A minibinder against a fish SUEL-type lectin domain

The binder covered an extended surface on a SUEL-type lectin domain-containing protein from Percomorphaceae, made up of strand edges, their flanking loops and a short helical stretch. All structures and binding effects described here were computed, not measured.

Target sequence: MVCPSPPESGVIHLLSVLYGRADTTTCGENKPRQQLSNTECSQDGSLDKLLQRCEGRKVCEVNAAFFRTSDPCVGIYKYVDTHYVCIPAVHTVTCEDSVADLQCDFGPVISVIGAFYGRSDPTTCSFQRPSSQLQKTDCLRPSSEVSARCDGKHSCSIKASNSVFKDPCYGTYKYLEVSYSCVCK

Starting binder, 66 residues: RPPRPRIPDALRDAGDADAEVTVDDEPAPDVAHAYRGPDGDVWLILRALSPDERDRVRVRVQLPPD

In silico complex, binder last:
């Protein structure tokens, strides 16, 4: 008998990221030819950066500054080309000071896809909170703490608190976002 | 349903940060968007679809110069 049916919910699983230029035509309309001519232009580590930000999330926002660390090819018009698939996961959100419970049936074990602590939007975990605690939405930070405590277990409880995860933004009401799957071993 | 990020109204019609979005080579512009945020920078929003590992999403977008 195979593992249990996959969850209904889908999350982002990144396959590849290019920040640079790999041909002369992509995003090239009305650009001078010299600024399209280097087609061996790529920034190292762009996939790792985007994985840290988006892997296992249902929605992910990044800006141009996120991709830029050093210019891999000065004077060339650059673009982002990324591929991802959507994979089944149990996706949970646990408001600050509540306990996140991760559970698999008997047999399969927890495999964490992604975990983030902070705030990335004004409406999640917002009930009866003053608006001043909801306005900062750029402080959702990846954490390995959930994976470190929960991977390979059948069940796991972890408190969504600053005592477990570093405080990424003082004065903001936070939450823990976790995506995991139950995998056969 | 979890809430989804909204594209600001001012950016829906601008086209400044066009993104090519496909699922298995078919146009799928509702899956991901590029827009200019209030900070003046270009933003990219990626969304998960229903799970199907065979359905590959591709997003290509020009970012503004450094």

In the starting model, the binder's third strand (residues 41–47) formed backbone hydrogen bonds with target C60, V62 and A64. Its fourth strand (57–62) paired with target V80, T82 and Y84. The connecting loop passed target G10, K58 and C86, and the tail lay near target R68 and Y77. Each variant was compared with the working design, the best found up to that point.

1. With E53T and P64K, predicted binding was weaker. Binder E53 had only grazed target V85 through P88, and threonine made no lasting contact. In the tail, lysine kept the backbone hydrogen bond to target R68 but lost proline's packing on target A64. A looser tail, or a positive charge near arginine, may have contributed, though neither replacement was tested alone.

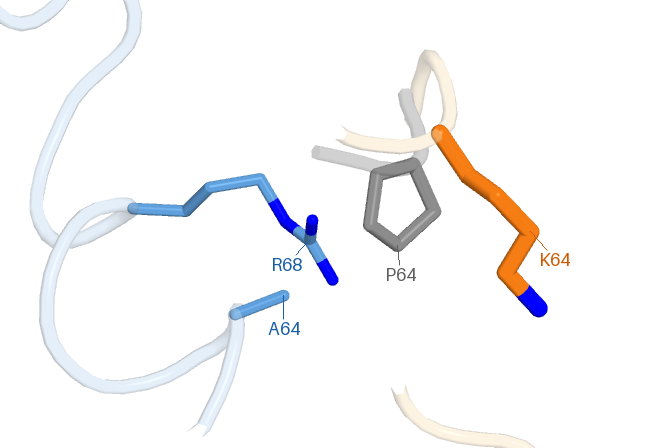
Binder P64K beside target A64 and R68, with the old side chain in gray, the new one in orange and target residues in blue. The close-ups each come from a single predicted structure, whose polar contacts are dashed; a bond that most other predictions lack is treated as absent in the text.

2. A48S with R60T left computed binding about the same. In the connecting loop, serine kept alanine's contacts, added hydrogen bonds to the backbone of target G10 and K58, and touched C86. On the fourth strand, threonine gave up arginine's hold on target T26 and hydrogen-bonded to D81. Gains and losses may have cancelled, and the pair was not kept.

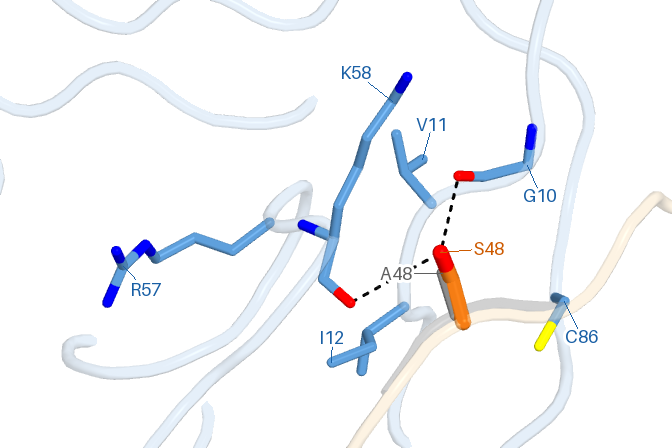
Binder A48S among target G10, V11, K58 and C86.

3. V59Y, on the fourth strand, scored below the working design. Tyrosine made the same backbone pairing with target T82 as valine, and its ring found no target partner. Farther away, binder L44 gained packing while R56 and P64 lost some. The contacts gave no clear cause, although the larger ring may have disturbed the strand's seating.

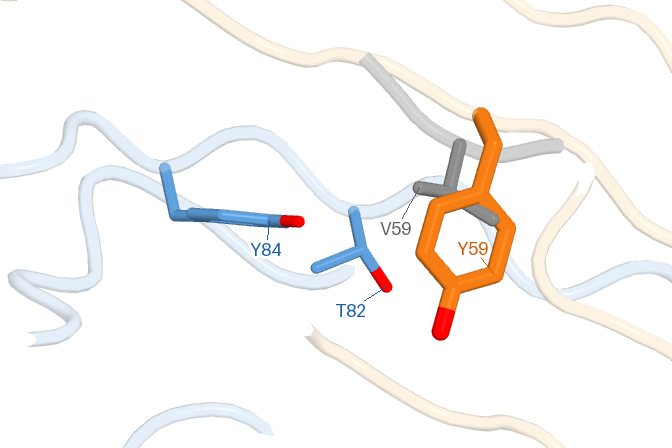
Binder V59Y near target T82 and Y84.

4. L44F, on the third strand, produced little change in predicted affinity. Phenylalanine preserved leucine's backbone bond and packing with target V62 and also reached F67 and V80. This hydrophobic patch apparently had room for a ring, but the wider contact brought no net benefit, and leucine stayed.

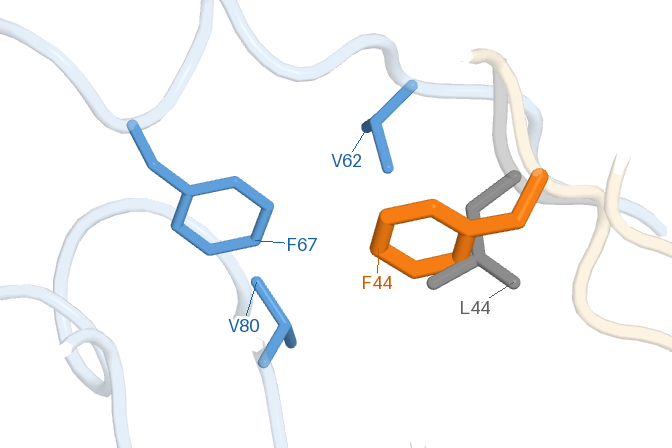
Binder L44F with target V62, F67 and V80.

5. The variant carrying I45S and A48Y was predicted to bind more weakly. Serine still lay against target E61, as isoleucine had, and added a hydrogen bond to it. Tyrosine extended alanine's packing to target G10 and C86, while binder P51 lost touch with G10. The ring may have crowded the loop, or serine may have supported the third strand less well than isoleucine.

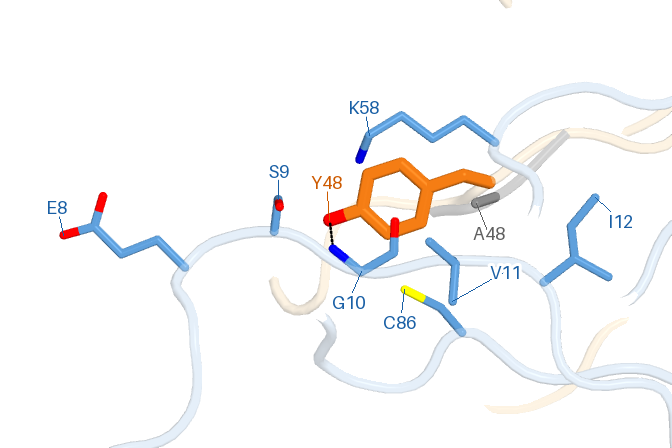
Binder A48Y against target G10, V11, K58 and C86.

6. Y35V together with V57I scored level with the working design and was set aside. Valine removed the hydrogen bond from the binder's second strand to target E61, while isoleucine reproduced the backbone pairing and packing of V57 with target Y84. The bond to E61 therefore seemed dispensable, unless the larger side chain at 57 made up for it.

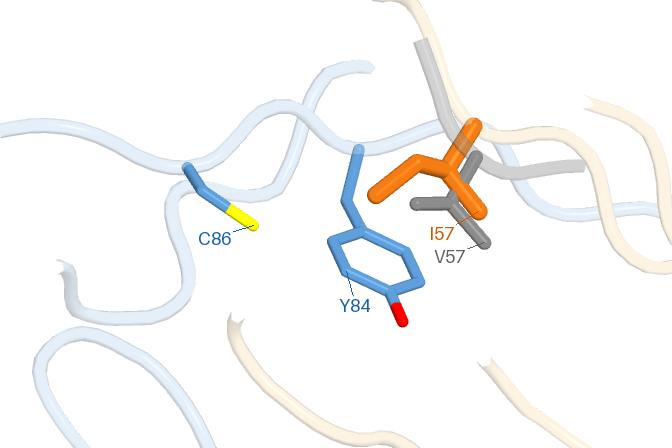
Binder V57I beside target Y84 and C86.

7. Computed binding held roughly steady with A48G. Glycine lost alanine's packing on target V11 and K58 but kept the backbone bond to K58, and neighboring binder L49 gained a backbone bond to target G10. The methyl group thus appeared to add little that a small adjustment could not replace. Alanine was retained.

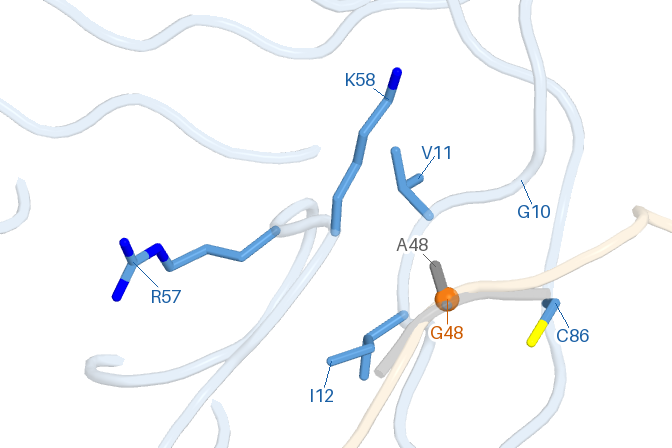
Binder A48G near target G10, V11, K58 and C86.

8. With L49I and Q62E, predicted binding was stronger, and this variant became the working design. In the loop, isoleucine touched target C86 more lightly than leucine had. At the end of the fourth strand, glutamate kept glutamine's packing on target C27, added a salt bridge to K31, and both packed against and hydrogen-bonded to Y77. An acid suited this lysine-bearing corner chemically, but its share of the gain was not isolated.

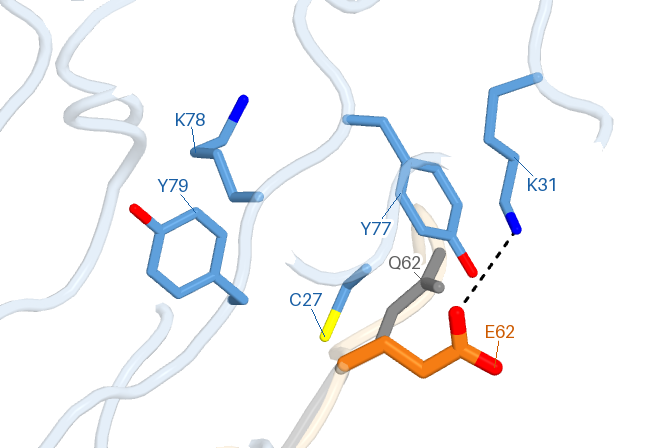
Binder Q62E with target C27, K31 and Y77.

9. V61E was expected to reduce affinity sharply, and the variant could not be placed reliably on the target. Valine had paired through its backbone with target V80. With no dependable model, the cause could only be inferred: glutamate favors strands less than valine does, and its charge would be costly to bury beside a hydrophobic residue.

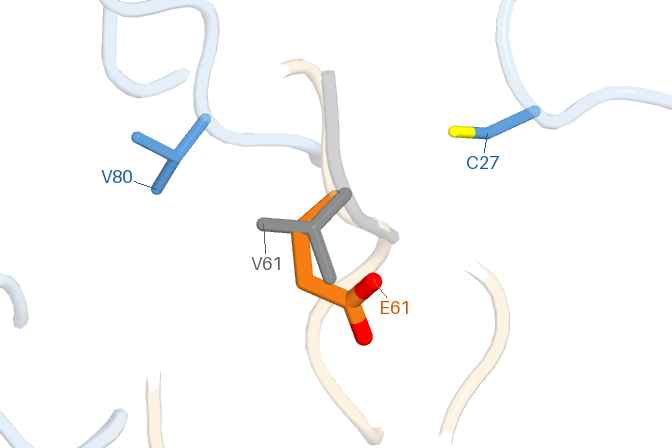
Binder V61E near target C27 and V80.

10. Computed binding went up with L44I, which was carried forward. Isoleucine kept the backbone bond to target V62 but shifted its packing from V62 to V80. Elsewhere, binder P51 reached target I87 and binder P65 gained a backbone bond to target R68, although binder L63 left target F67. Since phenylalanine had also reached V80 without benefit, that contact alone was an unlikely explanation. Isoleucine's branching next to the backbone may have steadied the strand.

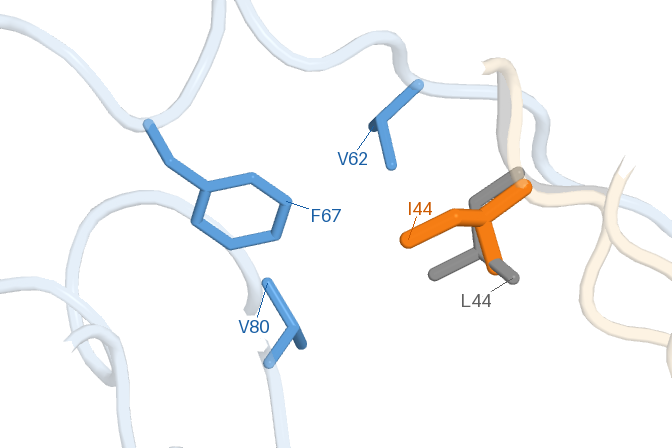
Binder L44I with target V62, F67 and V80.

11. Combining I49P and P64A made predicted binding much weaker. Proline at 49 still packed on target C86, but binder P51 and E53 lost contact with target I87. Alanine at 64 only brushed target R68 and Y77, where proline had packed on target A64 and bonded through its backbone to R68. Adding a rigid ring to the loop and removing one from the tail could each have upset the backbone geometry.

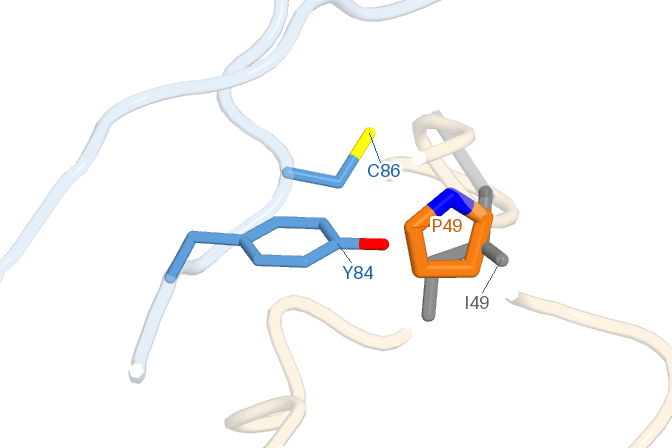
Binder I49P beside target Y84 and C86.

12. I49V on its own was predicted to bind more weakly. In the working design, isoleucine had come to pack on target C86, which the shorter valine scarcely reached. Binder D52 also lost its backbone bond to C86, and P51 its packing on target I87. The longer side chain probably helped to seat the whole loop.

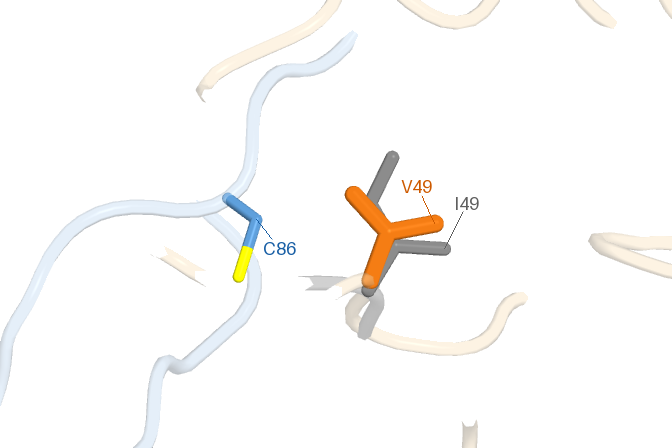
Binder I49V next to target C86.

13. W43R with D66L scored far below the working design and yielded no trustworthy binding arrangement. On the third strand, tryptophan had spread across target E61, V62 and N63, while the terminal aspartate had formed salt bridges with target R68 and K78. The variant removed both a broad aromatic surface and a complementary charge, and either loss could have been responsible.

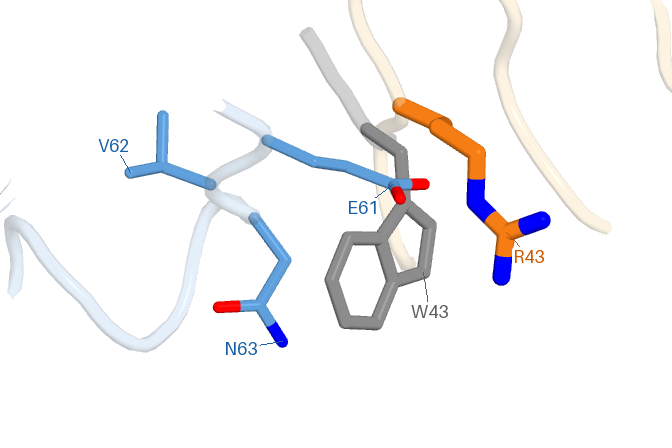
Binder W43R, laid onto the earlier design's pose, with target E61, V62 and N63.

14. Computed binding went down with D52W. Aspartate had made a backbone hydrogen bond to target C86, whereas tryptophan made only glancing contact there, and binder Y35 lost its bond to target E61. Because aspartate often stabilizes turns, the bulky replacement may have altered the loop shape needed for pairing with C86.

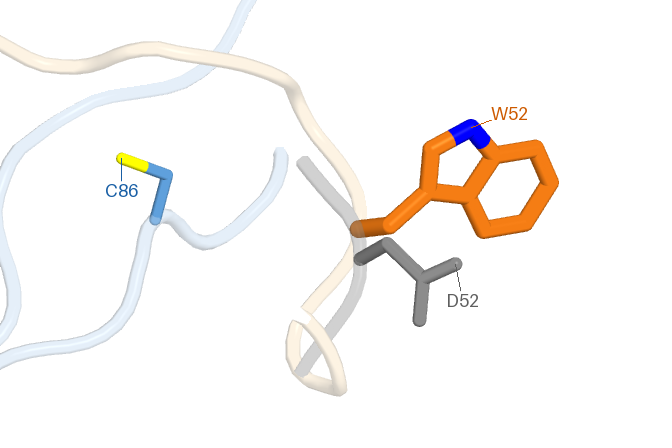
Binder D52W next to target C86.

15. I45L and E62W together left expected affinity essentially unchanged and were not adopted. Leucine packed on target V59, where isoleucine had packed on E61. Tryptophan lost glutamate's salt bridge to target K31 and hydrogen bond to Y77, but lay against both residues and C27. Broad packing could apparently stand in for polar contacts here, at least alongside I45L.

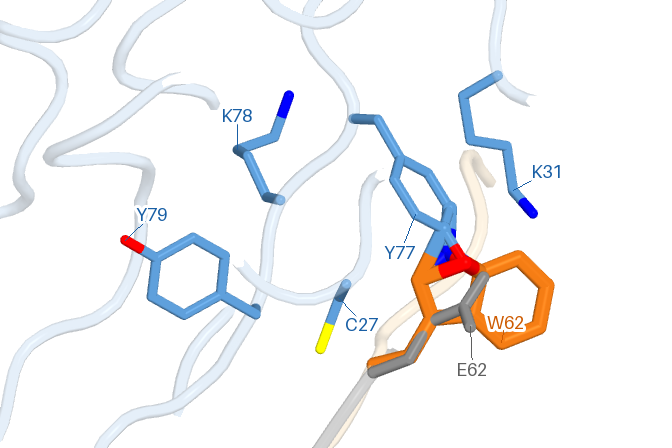
Binder E62W with target C27, K31 and Y77.

16. R56L with L63A was expected to enhance affinity, and both were kept. At the end of the connecting loop, leucine packed on target H83, where arginine had rested on L15 and V85. In the tail, alanine gave up leucine's packing on target A64 and V80, kept Y19 and the backbone bond to K78, and gained Y79. Binder D41 also gained contacts with target A64 and A65, and binder D18 reached target C27, while binder E62 lost its salt bridge. The smaller residue at 63 may have let the binder settle closer, but the leucine at 56 could equally have contributed.

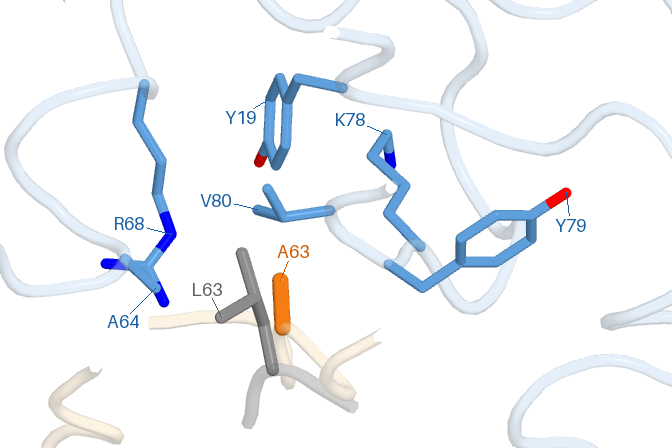
Binder L63A among target Y19, A64, K78, Y79 and V80.

That variant was the best overall. It carried L44I, L49I, R56L, Q62E and L63A, had a confidently modelled interface, and was predicted to bind far more tightly than the starting design.

Final binder: RPPRPRIPDALRDAGDADAEVTVDDEPAPDVAHAYRGPDGDVWIILRAISPDERDLVRVRVEAPPD

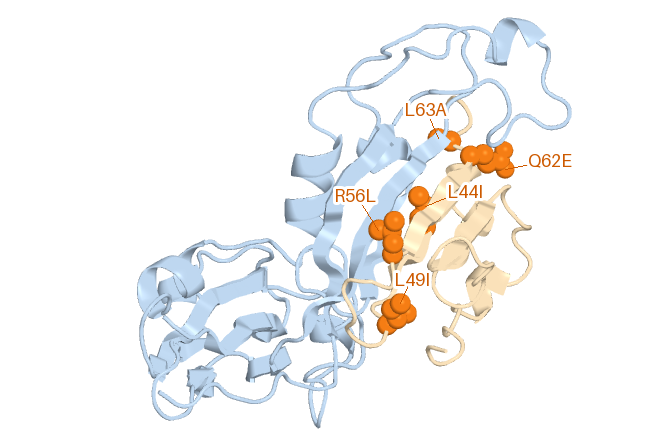
The final complex, with the target in pale blue, the binder in pale orange and the side chains that differ from the start as orange spheres.

The predictions favored a binder that paired its third strand with target C60, V62 and A64 and its fourth with target V80, T82 and Y84. Along these strands they favored branched hydrophobic side chains, with isoleucine at binder position 44 and valine at 59 and 61. In the connecting loop, they favored isoleucine over valine at 49 and aspartate over tryptophan at 52, both facing target C86, while small residues sufficed at 48.

Evidence from paired replacements was less specific. It supported leucine at binder position 56, alanine at 63, and a side chain at 62 able to engage target C27 and Y77, whether glutamate or tryptophan. It also argued for retaining binder W43 over target E61 through N63, and binder P64 and D66 near target R68.

The clearest things to avoid, according to the predictions, were an acid at binder position 61, large aromatic rings at 52 and 59, and a shortened side chain at 49. Extra contacts alone did not reliably raise computed binding, and side chains appeared to serve best when they supported the backbone pairing.